Designing a nanobody against a Bacteroidaceae anti-sigma factor antagonist

This site poses a problem of mixed chemistry: a largely helical surface where leucines and a phenylalanine lie beside basic side chains and small polar residues. A binder must accommodate greasy and polar groups close together. The target is an anti-sigma factor antagonist from Bacteroidaceae, possibly a single domain of it.

Target: MEIKIENTGDRIVVSLIGRLDTITVGELEQQVLPLLKAGTDMLFDCNGLEYISSSGLRLILLAHKKLSASEGRLALSNVAPSIKSIFDMTGFTSLLNFE

Starting nanobody: QVQLQESGGGLVMTGGSLRLSCAVSGRISGIFLLAWFRQAPGKEREFVSGMIVFIDRTYSADSVKDRFTISRDKTKNTVYLQMNSLKPEDTAVYYCAALLIDDDDSYLLFEENLYWGQGTQVTVSS

The predicted pose of the binder on its target:
Amino acid sequence: MEIKIENTGDRIVVSLIGRLDTITVGELEQQVLPLLKAGTDMLFDCNGLEYISSSGLRLILLAHKKLSASEGRLALSNVAPSIKSIFDMTGFTSLLNFE
Amino acid sequence: QVQLQESGGGLVMTGGSLRLSCAVSGRISGIFLLAWFRQAPGKEREFVSGMIVFIDRTYSADSVKDRFTISRDKTKNTVYLQMNSLKPEDTAVYYCAALLIDDDDSYLLFEENLYWGQGTQVTVSS
Repeated sequence: MEIKIENTGDRIVVSLIGRLDTITVGELEQQVLPLLKAGTDMLFDCNGLEYISSSGLRLILLAHKKLSASEGRLALSNVAPSIKSIFDMTGFTSLLNFE
Repeated sequence: QVQLQESGGGLVMTGGSLRLSCAVSGRISGIFLLAWFRQAPGKEREFVSGMIVFIDRTYSADSVKDRFTISRDKTKNTVYLQMNSLKPEDTAVYYCAALLIDDDDSYLLFEENLYWGQGTQVTVSS
């Protein structure tokens, strides 16, 4: 899995490339957690995201909770249809922000 | 590996309230999501309200967001749906659902981990 982090001044863009699973989630967590400060606007760019496991989902949901509770925001973009259907079936489209 | 049984449905007047219950048994420790869905005649099943267990976070579809509340009693292993300000459009069979997600499986099919109750009828009359 490849992770690219870019601060555009207005928001932090985290590009996810490959698989977000039990093997790779620890790497993403280590890079993202220090960035989850109060007021942070974070975007997960999923254009290269091929797969997400339960551990990946847990990390996304924890990041969402932390940012939402601290006047920040987490959004996701470019989510592939196969991954988006998981969010649709769980109703997570009513919880998470998609752009 | 998880069994779900709904109760509390019935006939209610527009503007009224109902509380649905869902008894949860079996492999409870693995539950990722507890949710309510509904299906009206001739329509597809749709999401109503859910609870992400490990972060204790609830969420609801926009259509019911200010009227329905999901909750849980951990000591009784029971999930509730409090439905207020009911409308005829809320008439449907309501299903309790649980999503059990295990660890790492590259081919984990979402449907194999989603468990459904048998449903309870809610009818809202004008």

All structures and binding effects here are computed, and none has been tested experimentally. Numbering runs sequentially along each chain, without an antibody scheme. Substitutions are always in the binder, and each trial modifies the working design, the best so far. Only improvements are carried forward.

Trial 1. Problem: Is the F32R variant predicted to bind better or worse than the working design? Solution: Far worse. Binder F32, in CDR1, rests against target L57, R58, L61 and F92; with arginine, the model finds no reliable binding position. A positive charge probably suits neither this greasy patch nor the neighboring target R58.

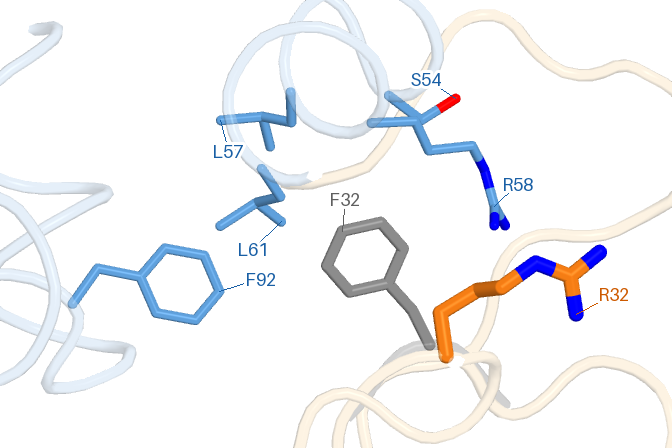
F32R, overlaid on the earlier design's pose, near target L57, R58, L61 and F92, with the old side chain gray, the new one orange and target residues blue. The close-ups each come from a single predicted structure, whose polar contacts are dashed; the text counts only contacts that most of the models share.

Trial 2. Problem: Would Y59D/I101F help or hurt the modeled interaction? Solution: Hurt, severely. Binder Y59, in CDR2, hydrogen-bonds to the target T90 backbone and covers G91, F92 and L95, while binder I101, in CDR3, touches target S54. The variant cannot be placed confidently. Losing the tyrosine ring is a plausible cause, but the substitutions are not separated.

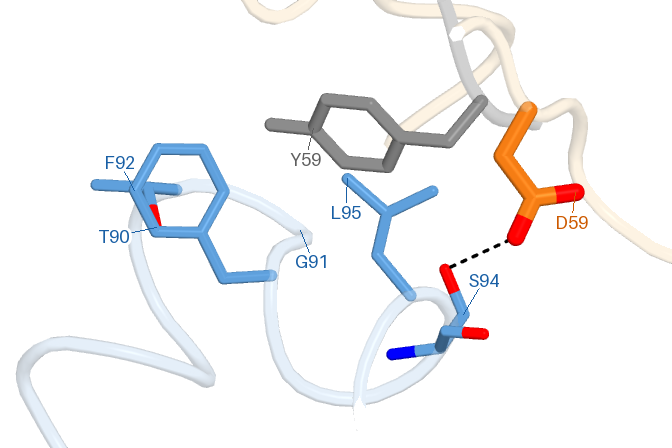
Y59D near target T90, G91, F92 and L95.

Trial 3. Problem: Does Y59W strengthen, weaken or preserve predicted binding? Solution: It weakens it greatly, leaving no trustworthy pose. Aromatic character alone seems insufficient: tryptophan is bulkier and lacks the hydroxyl that tyrosine can offer the target backbone.

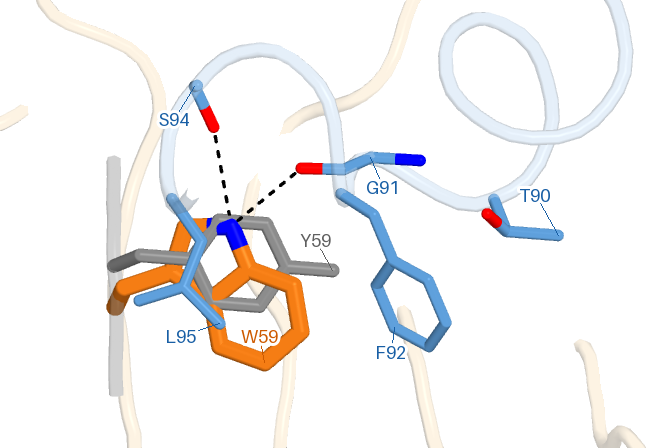
Y59W near target T90, G91, F92 and L95.

Trial 4. Problem: Is Y107E/F110D expected to give the target a stronger partner? Solution: Yes, and both CDR3 substitutions are kept. Binder position 107 goes from no steady contact to grazing target Y51, while 110 gives up its packing on target I86, M89 and T90. Binder L108 now meets target S54 and L57, and binder L109 meets I86, although binder F54 loses target L62. A rearranged loop may explain the gain, which neither substitution can claim alone.

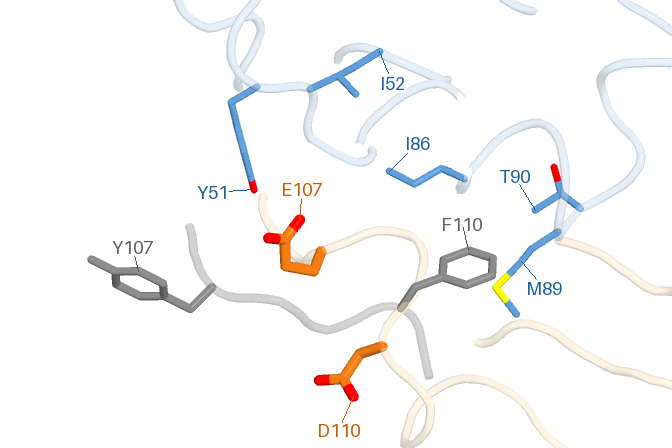
Y107E/F110D near target Y51, I86, M89 and T90.

Trial 5. Problem: Should F32D/D104S/E107D bind better or worse in the model? Solution: Much worse. Binder D32 trades the ring's hydrophobic packing for a salt bridge with target R58. In CDR3, binder S104 keeps a hydrogen bond to target S53 but loses the aspartate's bonds to S54 and S55; position 107 still only brushes target Y51. The salt bridge apparently cannot repay the combined losses.

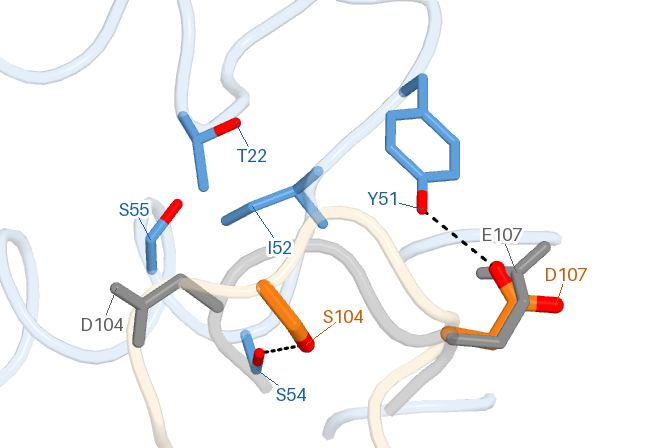
D104S/E107D near target T22, Y51, S54 and S55.

Trial 6. Problem: Does I52M help or hurt the computed interaction? Solution: It hurts badly. In CDR2, methionine keeps the isoleucine's contacts with target L61 and F92 and also reaches L95, which binder R57 loses. The contacts hardly explain so large a drop; perhaps the shorter, branched isoleucine holds the loop in better shape.

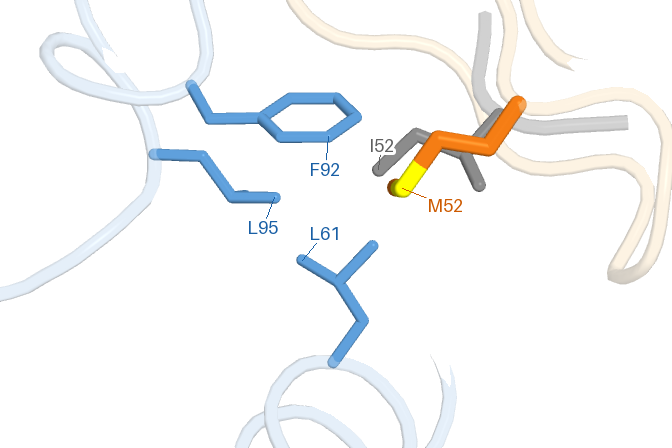
I52M near target L61, F92 and L95.

Trial 7. Problem: By the model's estimate, does R57W/I101Q strengthen, weaken or preserve binding? Solution: It roughly preserves it, so the working design stands. Binder W57, in CDR2, adds target H64 and K65 to the arginine's contact with L95. Binder Q101 exchanges packing on target S54 for a hydrogen bond to R58. The changes may offset each other, or both may matter little.

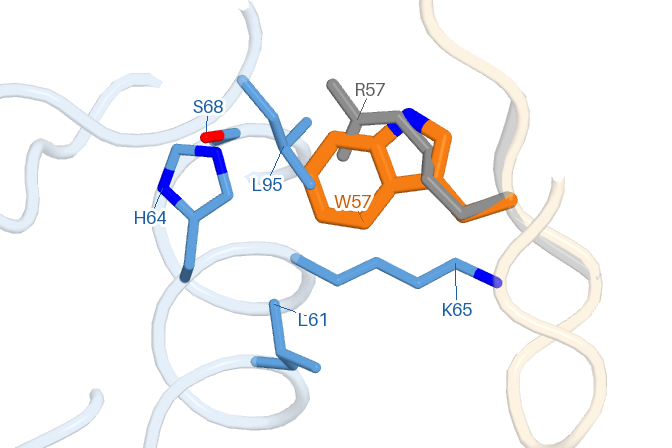
R57W near target H64, K65 and L95.

Trial 8. Problem: Does L108R make a stronger predicted partner? Solution: Yes, and it is carried forward. Binder L108, in CDR3, lies against target S53, S54, L57 and I86, whereas arginine only skims Y51. These contacts do not explain the improvement.

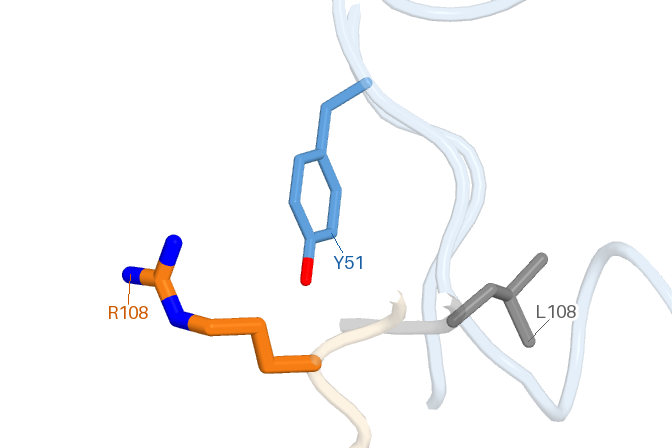
L108R near target Y51, with the old binder overlaid on the new pose.

Trial 9. Problem: Is F32K/E107D/L114P expected to bind better or worse than the working design? Solution: Far worse, with no dependable pose. Beforehand, binder F32 covers the hydrophobic patch, E107 hydrogen-bonds to target T22, and L114, in CDR3, grazes target M89. Another charge at 32 is the natural suspect, though shortening 107 or introducing proline could contribute.

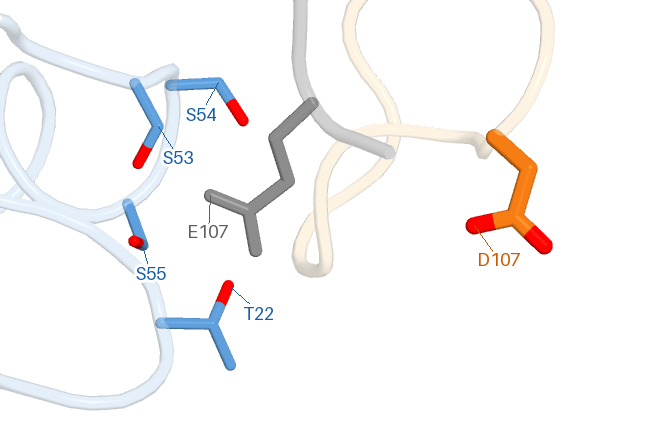
E107D, overlaid on the earlier design's pose, near target T22, S53, S54 and S55.

Trial 10. Problem: Would F54Y/D105S help or hurt predicted binding? Solution: Hurt, by a wide margin. Binder F54, in CDR2, packs against target R58, L61 and L62, but tyrosine makes only glancing contact with R58. Binder position 105, in CDR3, has no steady contact before or after. The added hydroxyl may be unwelcome beside the leucines, although an indirect effect of D105S remains possible.

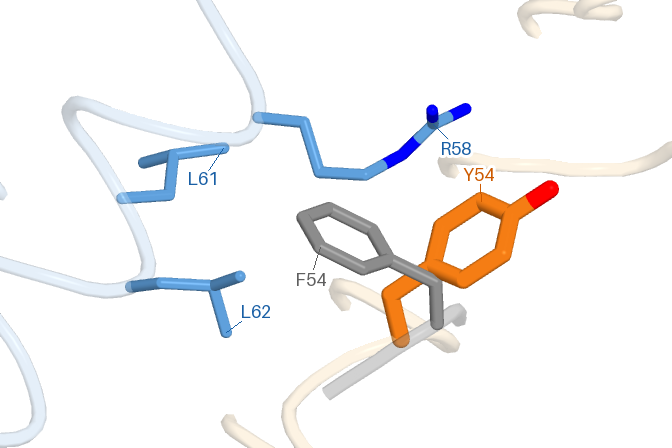
F54Y near target R58, L61 and L62.

Trial 11. Problem: Does E111A strengthen, weaken or preserve modeled binding? Solution: It about preserves it and is not adopted. Glutamate and alanine both just brush target M89, suggesting that this CDR3 side chain contributes little here.

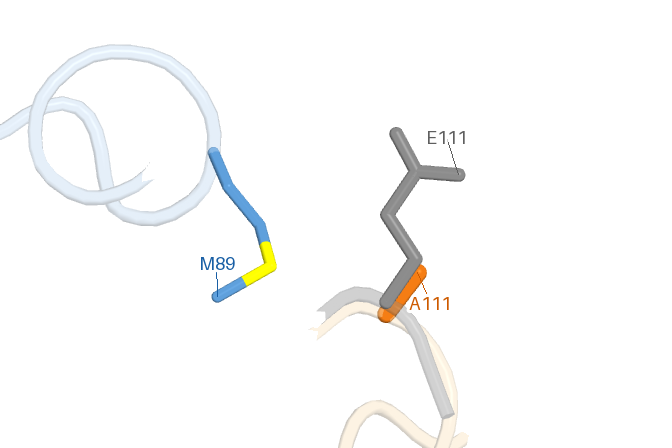
E111A near target M89.

Trial 12. Problem: Is L33Q/D104P predicted to give the target a stronger partner? Solution: No, an equivalent one, so neither is kept. In CDR1, binder Q33 replaces leucine's packing on target T90 with a hydrogen bond to its backbone and contact with F92. Binder Y59 loses its own bond to that backbone, so the exchange may be even. Binder position 104, by now without steady contact, grazes target T22 and S54 as proline.

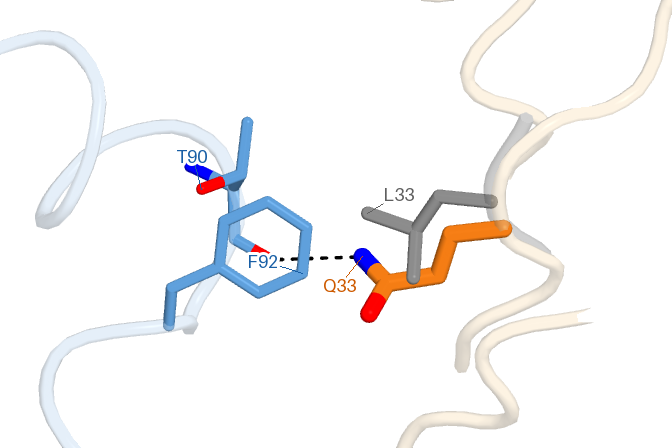
L33Q near target T90 and F92.

Trial 13. Problem: Does Y59H/S106R bind better or worse by computation? Solution: Much worse. Binder H59 retains the tyrosine's hydrogen bond and packing partners, while binder 106, in CDR3, loses a faint contact with target Y51. Elsewhere, the backbone hydrogen bond between binder I55 and target K65 disappears. These modest changes leave the size of the loss unexplained.

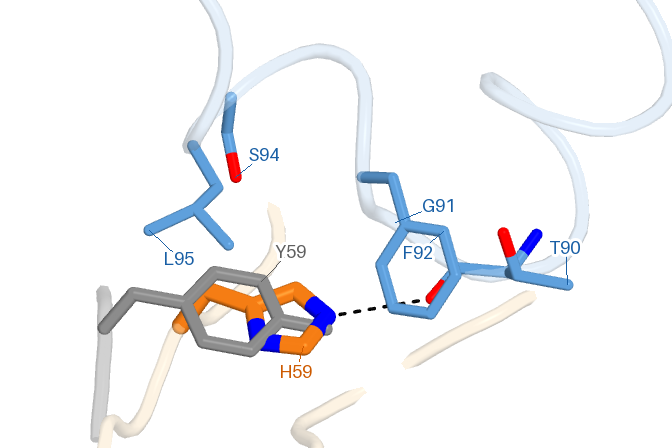
Y59H near target T90, G91, F92 and L95.

Trial 14. Problem: Is L33Q/R57L/D103S expected to help or hurt? Solution: Help, and all three are kept. Binder Q33 again bonds to the target T90 backbone as Y59 lets go. Binder L57 settles against target K65 and L95, where arginine only skimmed H64 and L95. Binder 103, in CDR3, has no steady contact either way. Leucine plausibly suits target L95 and the hydrocarbon stem of K65, but no variant isolates its effect.

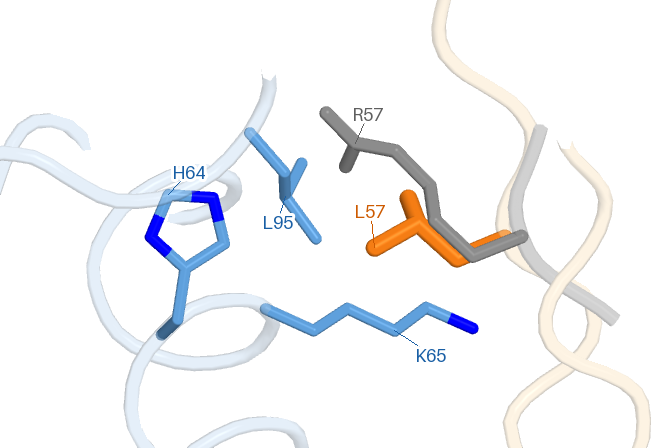
R57L near target H64, K65 and L95.

Trial 15. Problem: Does I55L/I101E strengthen, weaken or preserve estimated binding? Solution: It weakens it. Binder L55, in CDR2, keeps target L61 and the backbone hydrogen bond with K65, and adds L62. Binder E101 adds a hydrogen bond to target S54 and a salt bridge with R58. However, binder L57 loses target K65 and binder L99 loses target T90. That lost packing, or the cost of stripping water from glutamate, may outweigh the gains.

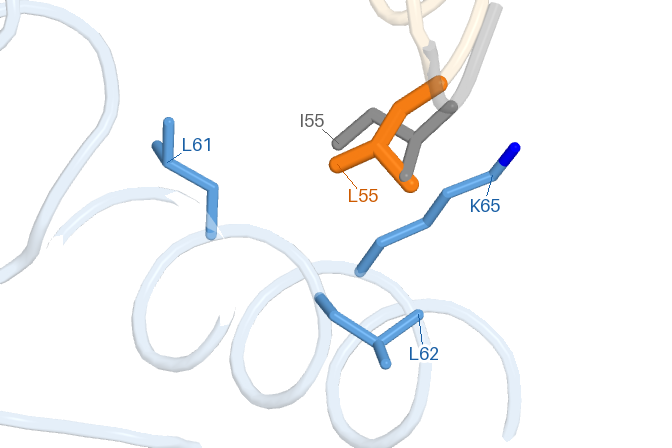
I55L near target L61, L62 and K65.

Trial 16. Problem: Does F32W/Y59G give the target a stronger partner in the model? Solution: No, a far weaker one. Binder W32 shifts from target L61 and F92 toward S54 and L57, keeping R58. Binder G59 loses the tyrosine's packing and its hydrogen bond, now to the target G91 backbone, and merely grazes S94 and L95. Binder I52 and F54 also leave target L61, suggesting that the pair disrupts the hydrophobic center.

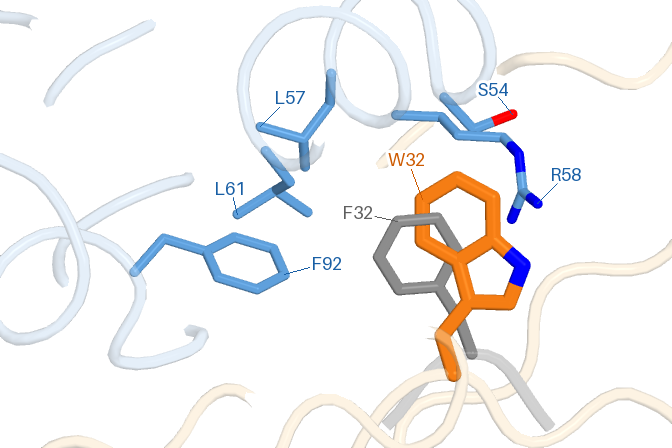
F32W near target S54, L57, R58, L61 and F92.

The best design comes from trial 14 and carries L33Q/R57L/D103S/Y107E/L108R/F110D. It has a confidently modeled interface and is predicted to bind far better than the starting nanobody.

Final nanobody: QVQLQESGGGLVMTGGSLRLSCAVSGRISGIFQLAWFRQAPGKEREFVSGMIVFIDLTYSADSVKDRFTISRDKTKNTVYLQMNSLKPEDTAVYYCAALLIDSDDSERLDEENLYWGQGTQVTVSS

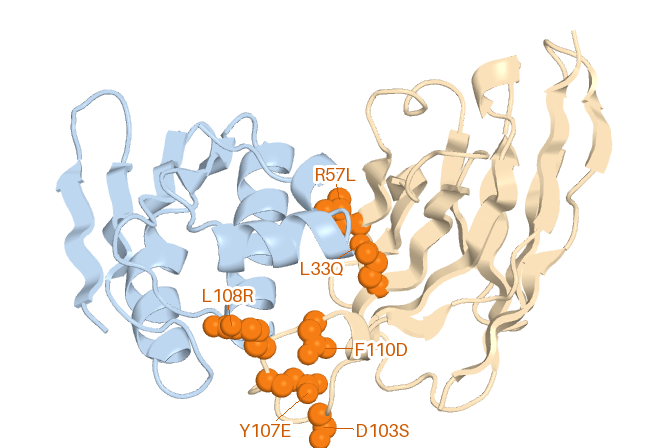
The whole final complex, with the target pale blue, the binder pale orange and side chains that differ from the start as orange spheres.

For this target, the predictions favor nonpolar cover over L61 and F92, supplied by binder F32 and I52, with binder F54 and I55 also meeting L61. They favor tyrosine at binder 59, lying across target G91 to L95 and bonding to the backbone. Glutamine at binder 33 and leucine at 57 fit beside this core, though their individual benefits are uncertain. CDR3 accommodates polar and charged residues, including R108, and in the final model binder residues 105 to 108 hydrogen-bond along target Y51 to S55.

The predictions argue against charge at binder 32, methionine at 52 and replacing Y59, and more tentatively against tryptophan at 32 or tyrosine at 54. A new salt bridge to target R58 does not by itself signal improvement, especially when hydrophobic packing is lost with it.